# Design review: a minibinder against the endonuclease VapC

## The starting design

The target is the tRNA(fMet)-specific endonuclease VapC from the PVC group, and the binder is a 63-residue miniprotein. All structures and binding outcomes here are computed predictions, with no assay behind them.

Target sequence: MQVMIDTNVLARFADQDSVQHGEAVDSLRQLQAAGHLPVFNPQIKREFLDVAERPKGTGPGRNGLGLSNQQTCELIAQFQDVFGYLADVPAVDEQFDRLHGKYGGGKSVHDLNIVASMLAHGVTSLLTFNDKHFRHLEAEGISVQTPQQYVAADQQTESGD

Starting binder: MDHFEGNMPFDASEYDVLAKRPLDDKGNWAFALEDKETGKVYIAKMLKIADGVWNIKSMKKVN

Computed backbone of the complex, before any changes:
């Protein structure tokens, strides 16, 4: 099964210094153990490229990875090799228009496009640290979990016997 | 990934597989790996020569 990986999960996976790095890595390990494939789309790719080249630190505007352009190009190519890439197809825009008409736009319009990409590609699972931004979109037949929620749910299933 | 052939700085049995995907139909694969001891994450390109036998083409630390 394919699982959409939001930008914030990719960013924490790529950032060994993040307090959430371990949660991102643990969730990917559990996905692999279950035979699932992490995937991402052109929007998540562009958002990651933006985050990767921002300064690293703790102040305002220092929430990036501090990578050079060359390092970022190498990393995203490696991500596209090891993870699945769900290119934009006409069905993505068709789903986006439908979702925008149903839920409206505003500051979360970009989250609608992540879900549009999922629906167009038949992907029903989203892994994100911003799960509450997507809760209302579960009505479209998607499941939204944080890395920690995913790991906890999988452990309960394995230990239930 | 019980063993590898090729140039390798670590014992391959010390990794967890975080993700893997075939790159082509010629036996080339990409892996995301975690070193079990250090927690460092790598992305590797490998060629499958036979069952359980791999040639490491590249292996680079993530970040």

The binder lays its strands across a mostly helical patch of the target. On strand 2, L18 rests on target F13, V25 and R29, A19 meets target F83, and V17 and K20 lie against target Q32. Binder R21 hydrogen-bonds to the target backbone at Q80, D81 and F83. On strand 3, A30 and A32 cover target V82. Strand 4 sets V41 against target F13 and I43 against target Q78, F79 and V82. Binder D16 and E34 form salt bridges with target R29, as binder K45 does with target D81.

Each swap changes the binder and is compared with the baseline, the best design so far, which at first is this starting sequence.

## Strands 2 and 3 against target R29, V82 and F83

With D16W, the modelled interaction gets weaker. The aspartate both touches target R29 and pairs with its charge, whereas tryptophan only touches it. Binder E34 gains contact with target V25, but the added packing apparently cannot replace the salt bridge.

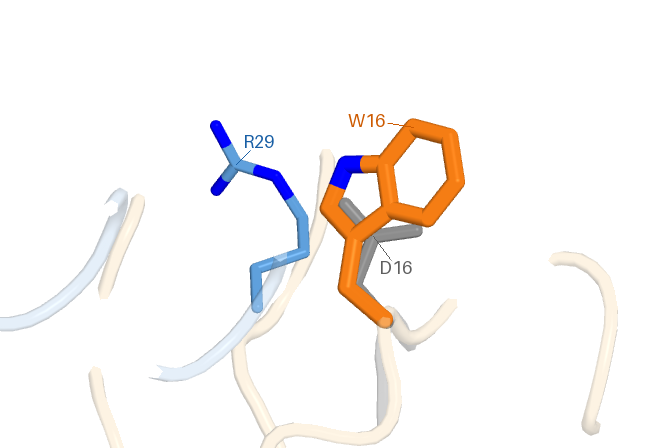
D16W beside target R29, with the old side chain in gray, the new one in orange and target residues in blue. Only one of the repeated predictions is pictured each time, with dashes for its possible hydrogen bonds; a bond that most other predictions lack is treated as absent in the text.

A19F makes the design far less likely to bind, by the model. Alanine sits against target F83, and with phenylalanine the binder has no reliable placement. A ring could in principle stack on F83, but there is probably no room for one.

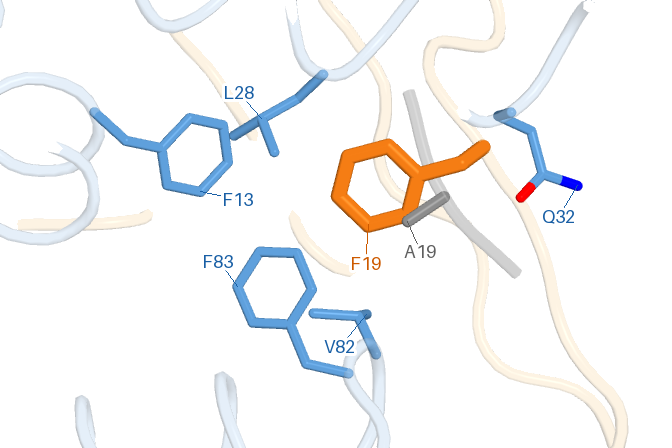
A19F with target F13, L28, Q32, V82 and F83.

A32V weakens the modelled interaction sharply. Alanine touches only target V82, while valine also reaches target F13 and F83. Binder L18 loses its contact with F13, which suggests that the branched side chain disturbs its neighbour's packing.

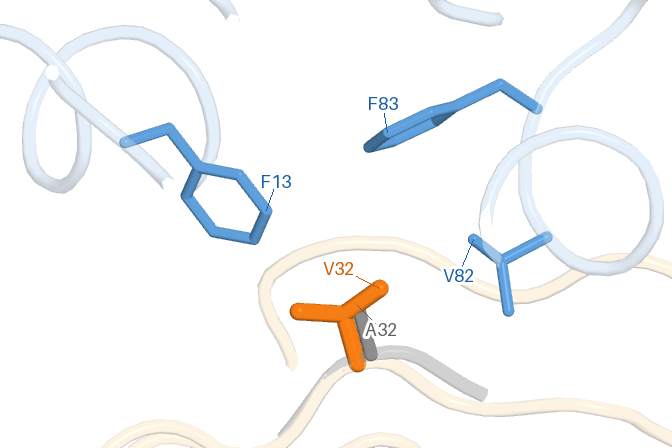
A32V with target F13, V82 and F83.

A32L leaves the design less likely to bind, by the model. Leucine reaches target F13 and F83 but gives up V82, and binder V62 comes away from target A14. Although binder K60 gains a salt bridge with target E74, the extra bulk seems to shift how the binder sits.

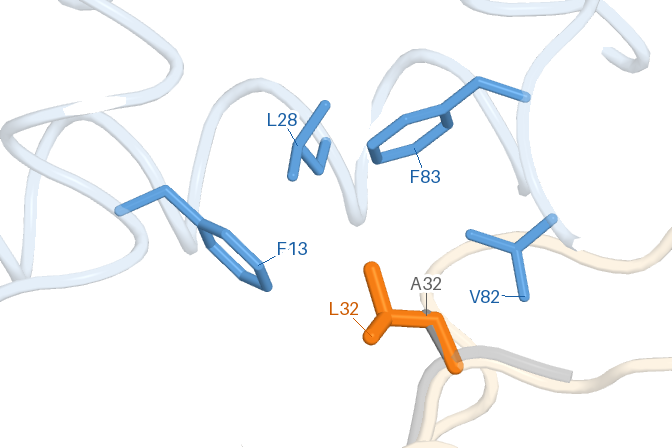
A32L with target F13, L28, V82 and F83.

With A30L, the predicted interaction becomes much weaker. Alanine fits against target D81 and V82, whereas the leucine design yields no trustworthy complex. The strand probably runs too close to the target here for a long side chain.

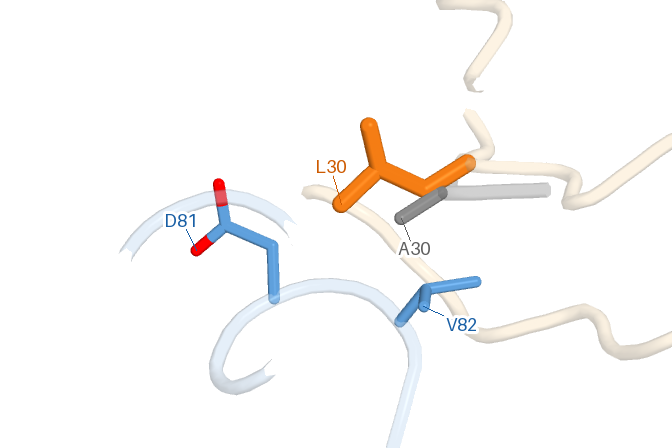
A30L with target D81 and V82.

A19N lowers the predicted chance of binding greatly. Asparagine keeps alanine's contact with target F83, adds target P38 and hydrogen-bonds to the backbone of target V82. That bond may not repay the cost of fitting a larger, polar group into a tight, largely nonpolar spot.

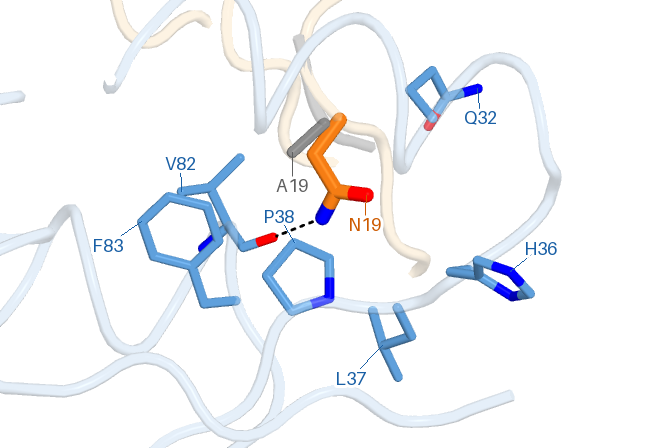
A19N with target Q32, H36, L37, P38, V82 and F83.

For A19S, the modelled interaction is weaker. Serine also keeps target F83 and bonds to the V82 backbone, while binder I43 loses target F79. The loss is milder than with asparagine or phenylalanine, consistent with a position that wants something small and preferably nonpolar. The starting design remains the baseline.

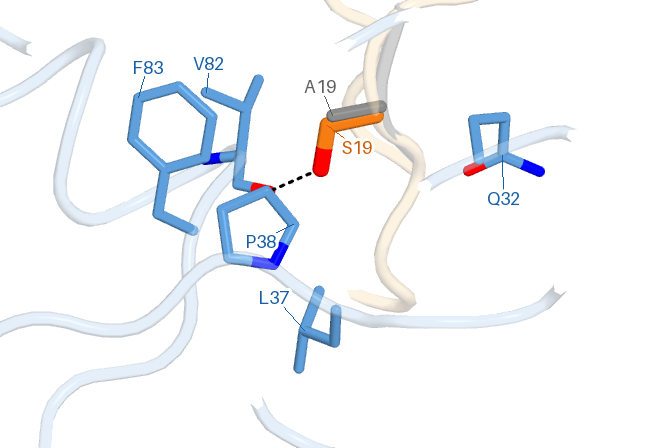
A19S with target Q32, L37, P38, V82 and F83.

## Around target F13

V41A leaves the predicted chance of binding about the same. Alanine still touches target F13 and gains a backbone hydrogen bond to target Q16. Binder V62 picks up both of those partners too, and the binder's K45 salt bridge to target D81 gives way to one from K60 to target E74. These gains and losses may cancel, and the swap is not kept.

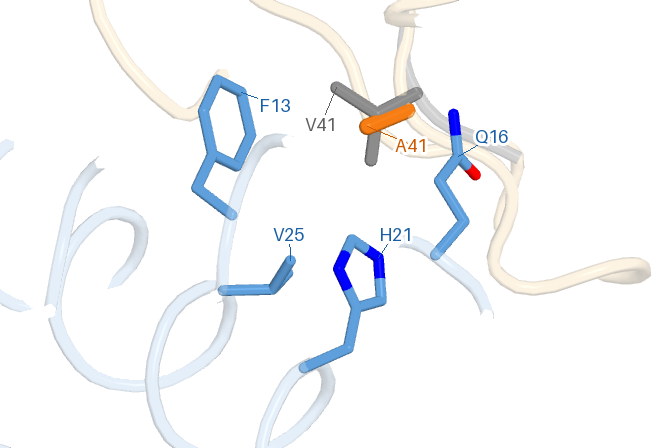
V41A with target F13, Q16, H21 and V25.

Under L18M, the modelled interaction gets much weaker. Methionine retains leucine's contacts with target F13, V25 and R29 and adds target L28, so the contacts do not explain the drop. Leucine's branched, less flexible shape may simply fit better.

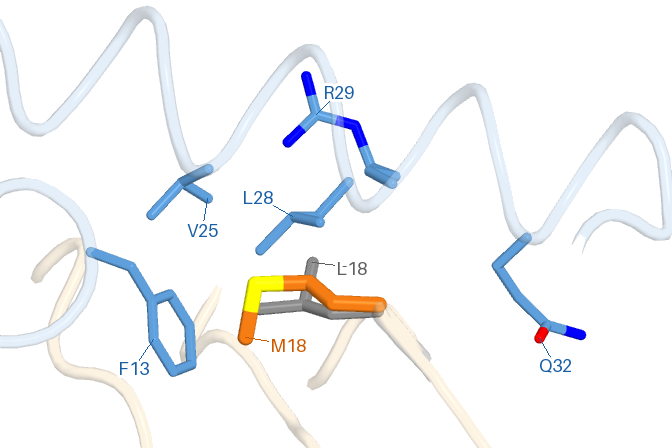
L18M with target F13, V25, L28, R29 and Q32.

The A32M design is far less likely to bind, by the model. Methionine trades alanine's contact with target V82 for target F13, F79 and F83. Binder K20 leaves target Q32, and the K60 bridge to target E74 appears. Even a flexible side chain seems to crowd this position.

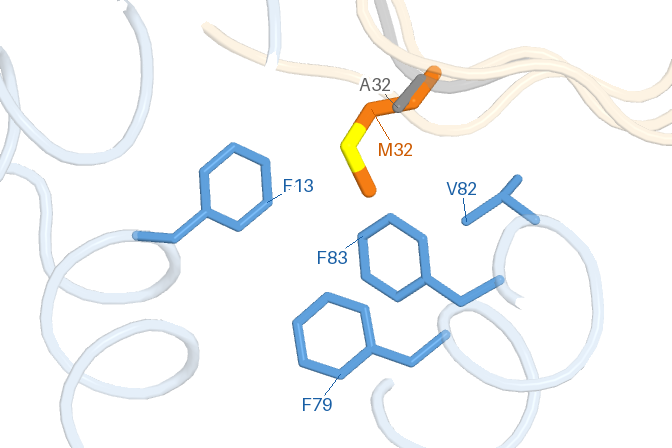
A32M with target F13, F79, V82 and F83.

L18T brings a large loss in the predicted interaction. Where leucine spans target F13, V25 and R29, threonine leaves the binder without a dependable pose. It is shorter and partly polar, so it probably underfills the patch. Taken with methionine, this points to a need for both shape and hydrophobicity.

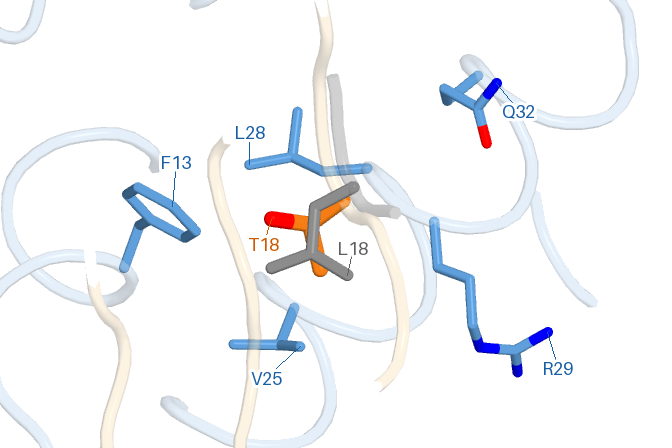
L18T with target F13, V25, L28, R29 and Q32.

## Near target Q32 and the Q80 to F83 stretch

R21Y makes binding much less likely, by the model. Arginine lies against target L37 and V82 and hydrogen-bonds to the target backbone at Q80, D81 and F83. With tyrosine, no convincing arrangement emerges. Arginine suits the exposed carbonyls at the end of a helix, and a single hydroxyl on a rigid ring is unlikely to do the same job.

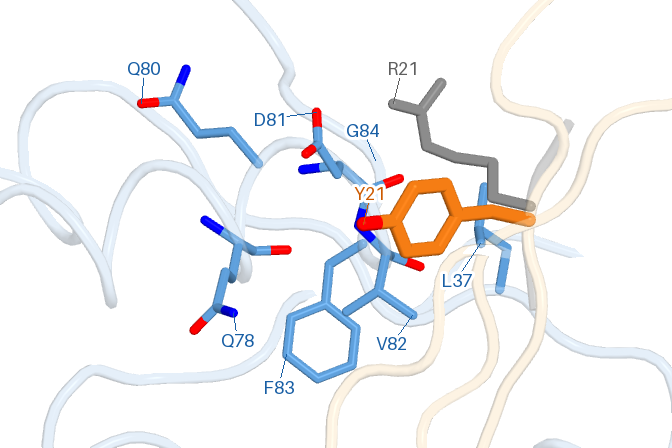
R21Y laid onto the baseline's pose, with target L37, Q78, Q80, D81, V82, F83 and G84.

With A32I, the modelled interaction weakens. Isoleucine keeps target V82 and adds F13 and F83, and binder K60 pairs with target E74. However, binder L18 loses target F13 and binder K45 loses its bridge to target D81. Every larger residue tried here does worse than alanine, which suggests limited space, although the penalty does not track size.

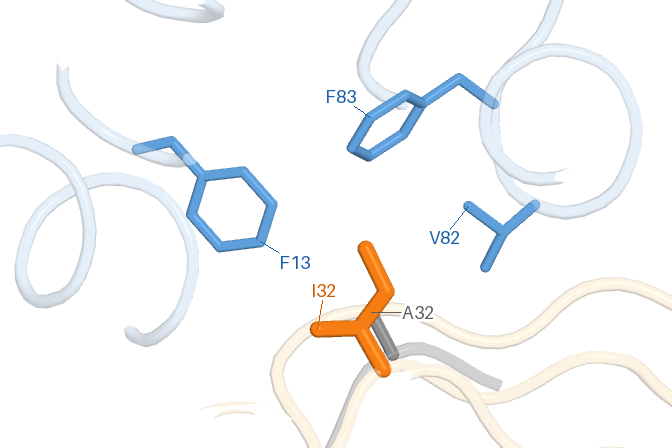
A32I with target F13, V82 and F83.

K20Q reduces the predicted likelihood of binding. Glutamine rests on target Q32 just as lysine does, while binder I43 loses target F79. Lysine's length or charge may help, but the local contacts give no clear reason.

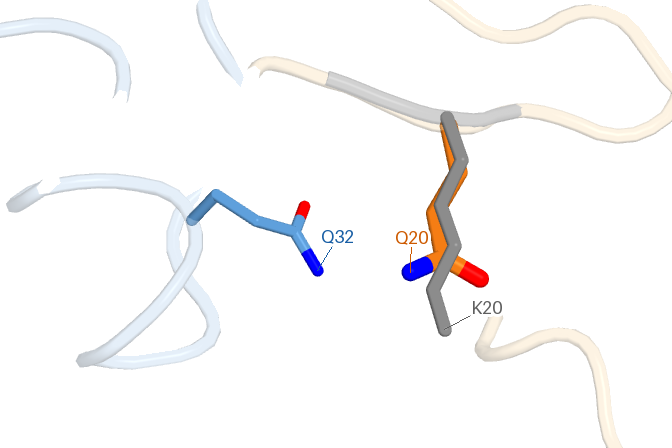
K20Q with target Q32.

The modelled interaction gets far weaker with V17P. Valine lies against target Q32, and the proline design cannot be placed with any certainty. Proline lacks a backbone NH and restricts the chain's angles, so it probably distorts the strand that also carries binder L18, A19 and R21.

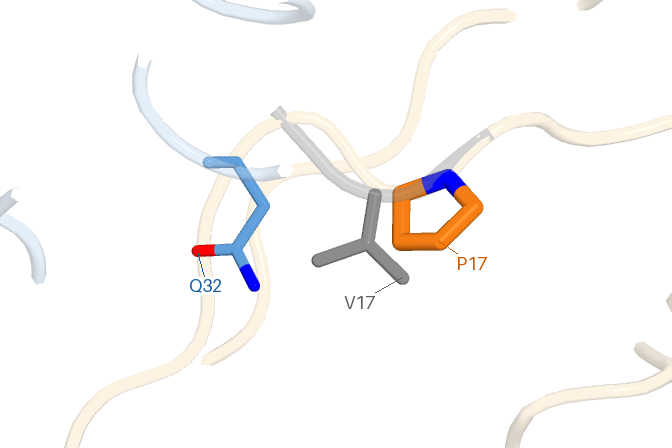
V17P laid onto the baseline's pose, with target Q32.

F31K leaves the modelled interaction essentially unchanged. Both side chains only graze target V82, presumably because this position faces away from the interface. Nearby, binder A19 gains target V82 as A30 loses it, and binder R21 trades its hydrogen bond to target F83 for packing. The baseline is still the starting design.

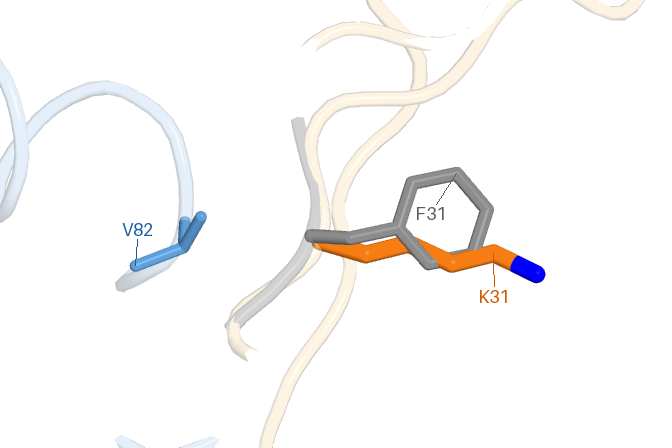
F31K with target V82.

## The binder's loops

With G52D, the modelled interaction gets stronger. Neither glycine nor aspartate makes a lasting contact with the target, so the contacts offer no explanation. Aspartate may steady the loop or change the binder's surface charge usefully. The swap is kept, and this design becomes the baseline.

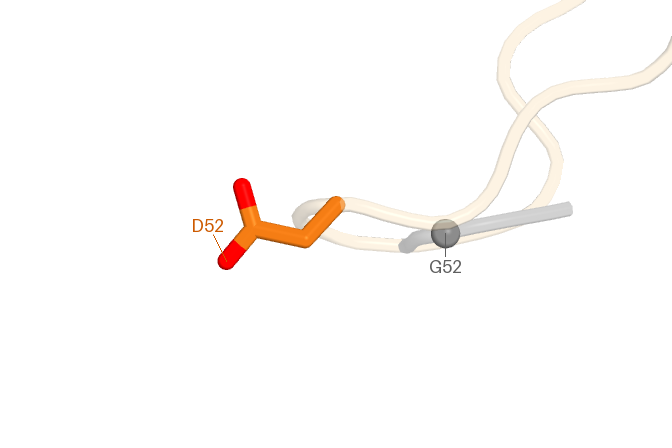
G52D, with no target residue close enough to be drawn.

Added to that baseline, E14K makes the design more likely to bind, by the model. Neither glutamate nor lysine holds a contact with the target, so the effect is presumably indirect. This swap moves the charge in the opposite direction to G52D, so net charge alone is unlikely to explain both. It too is carried forward.

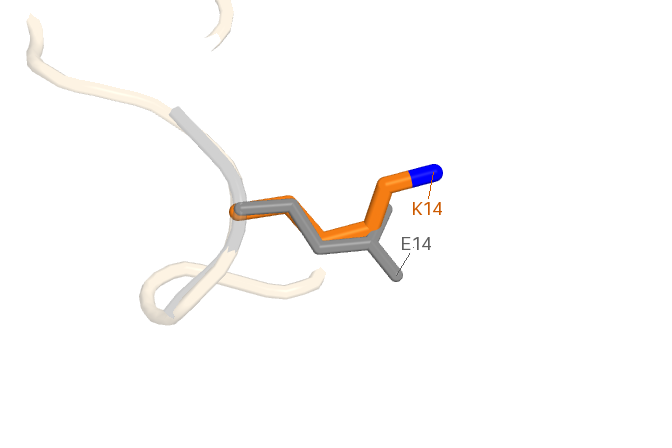
E14K, with no target residue close enough to be drawn.

## The resulting complex

The best design overall is E14K/G52D, which is predicted to bind better than the start and has a confidently modelled interface.

Final binder: MDHFEGNMPFDASKYDVLAKRPLDDKGNWAFALEDKETGKVYIAKMLKIADDVWNIKSMKKVN

The original interface is largely preserved. Binder A19 now also touches target P38, R21 packs against target F83 in place of L37, V62 reaches target F13, and K60 pairs with target E74. That salt bridge also appears in designs with weaker predicted interactions, so it cannot account for the gain alone.

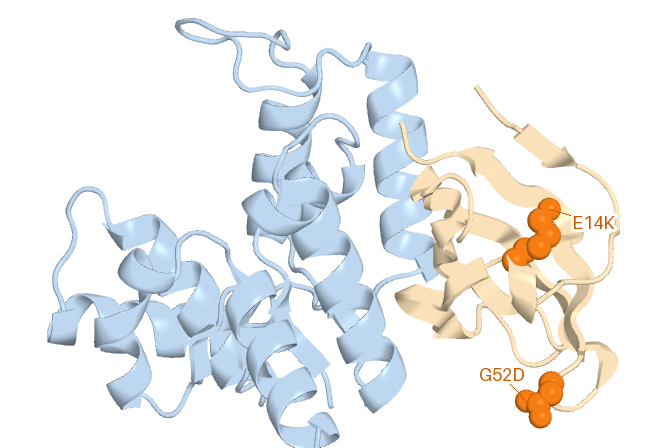
The whole final complex, with the target in pale blue, the binder in pale orange and the changed side chains, K14 and D52, as orange spheres.

## What this target wants from a binder

The predictions favor a close-fitting sheet over the hydrophobic surface formed by target F13, V25, V82 and F83. On the binder, that means leucine at 18 and alanine at 19, 30 and 32. Around this core, they favor arginine at 21 for the target backbone at Q80, D81 and F83, aspartate at 16 for target R29, and lysine over glutamine at 20. Binder E34, I43 and K45 also contact the target but are untested.

Binder position 31 tolerates lysine and 41 tolerates alanine. The only predicted gains come from D52 and K14, in loops without steady target contact.

The predictions argue against enlarging the interface alanines, placing polar groups at 18 or 19, trading the charged residues at 16 and 21 for aromatics, and putting proline at 17. Extra contacts alone are a poor guide on this surface, since several swaps touch more of the target and still weaken the modelled interaction.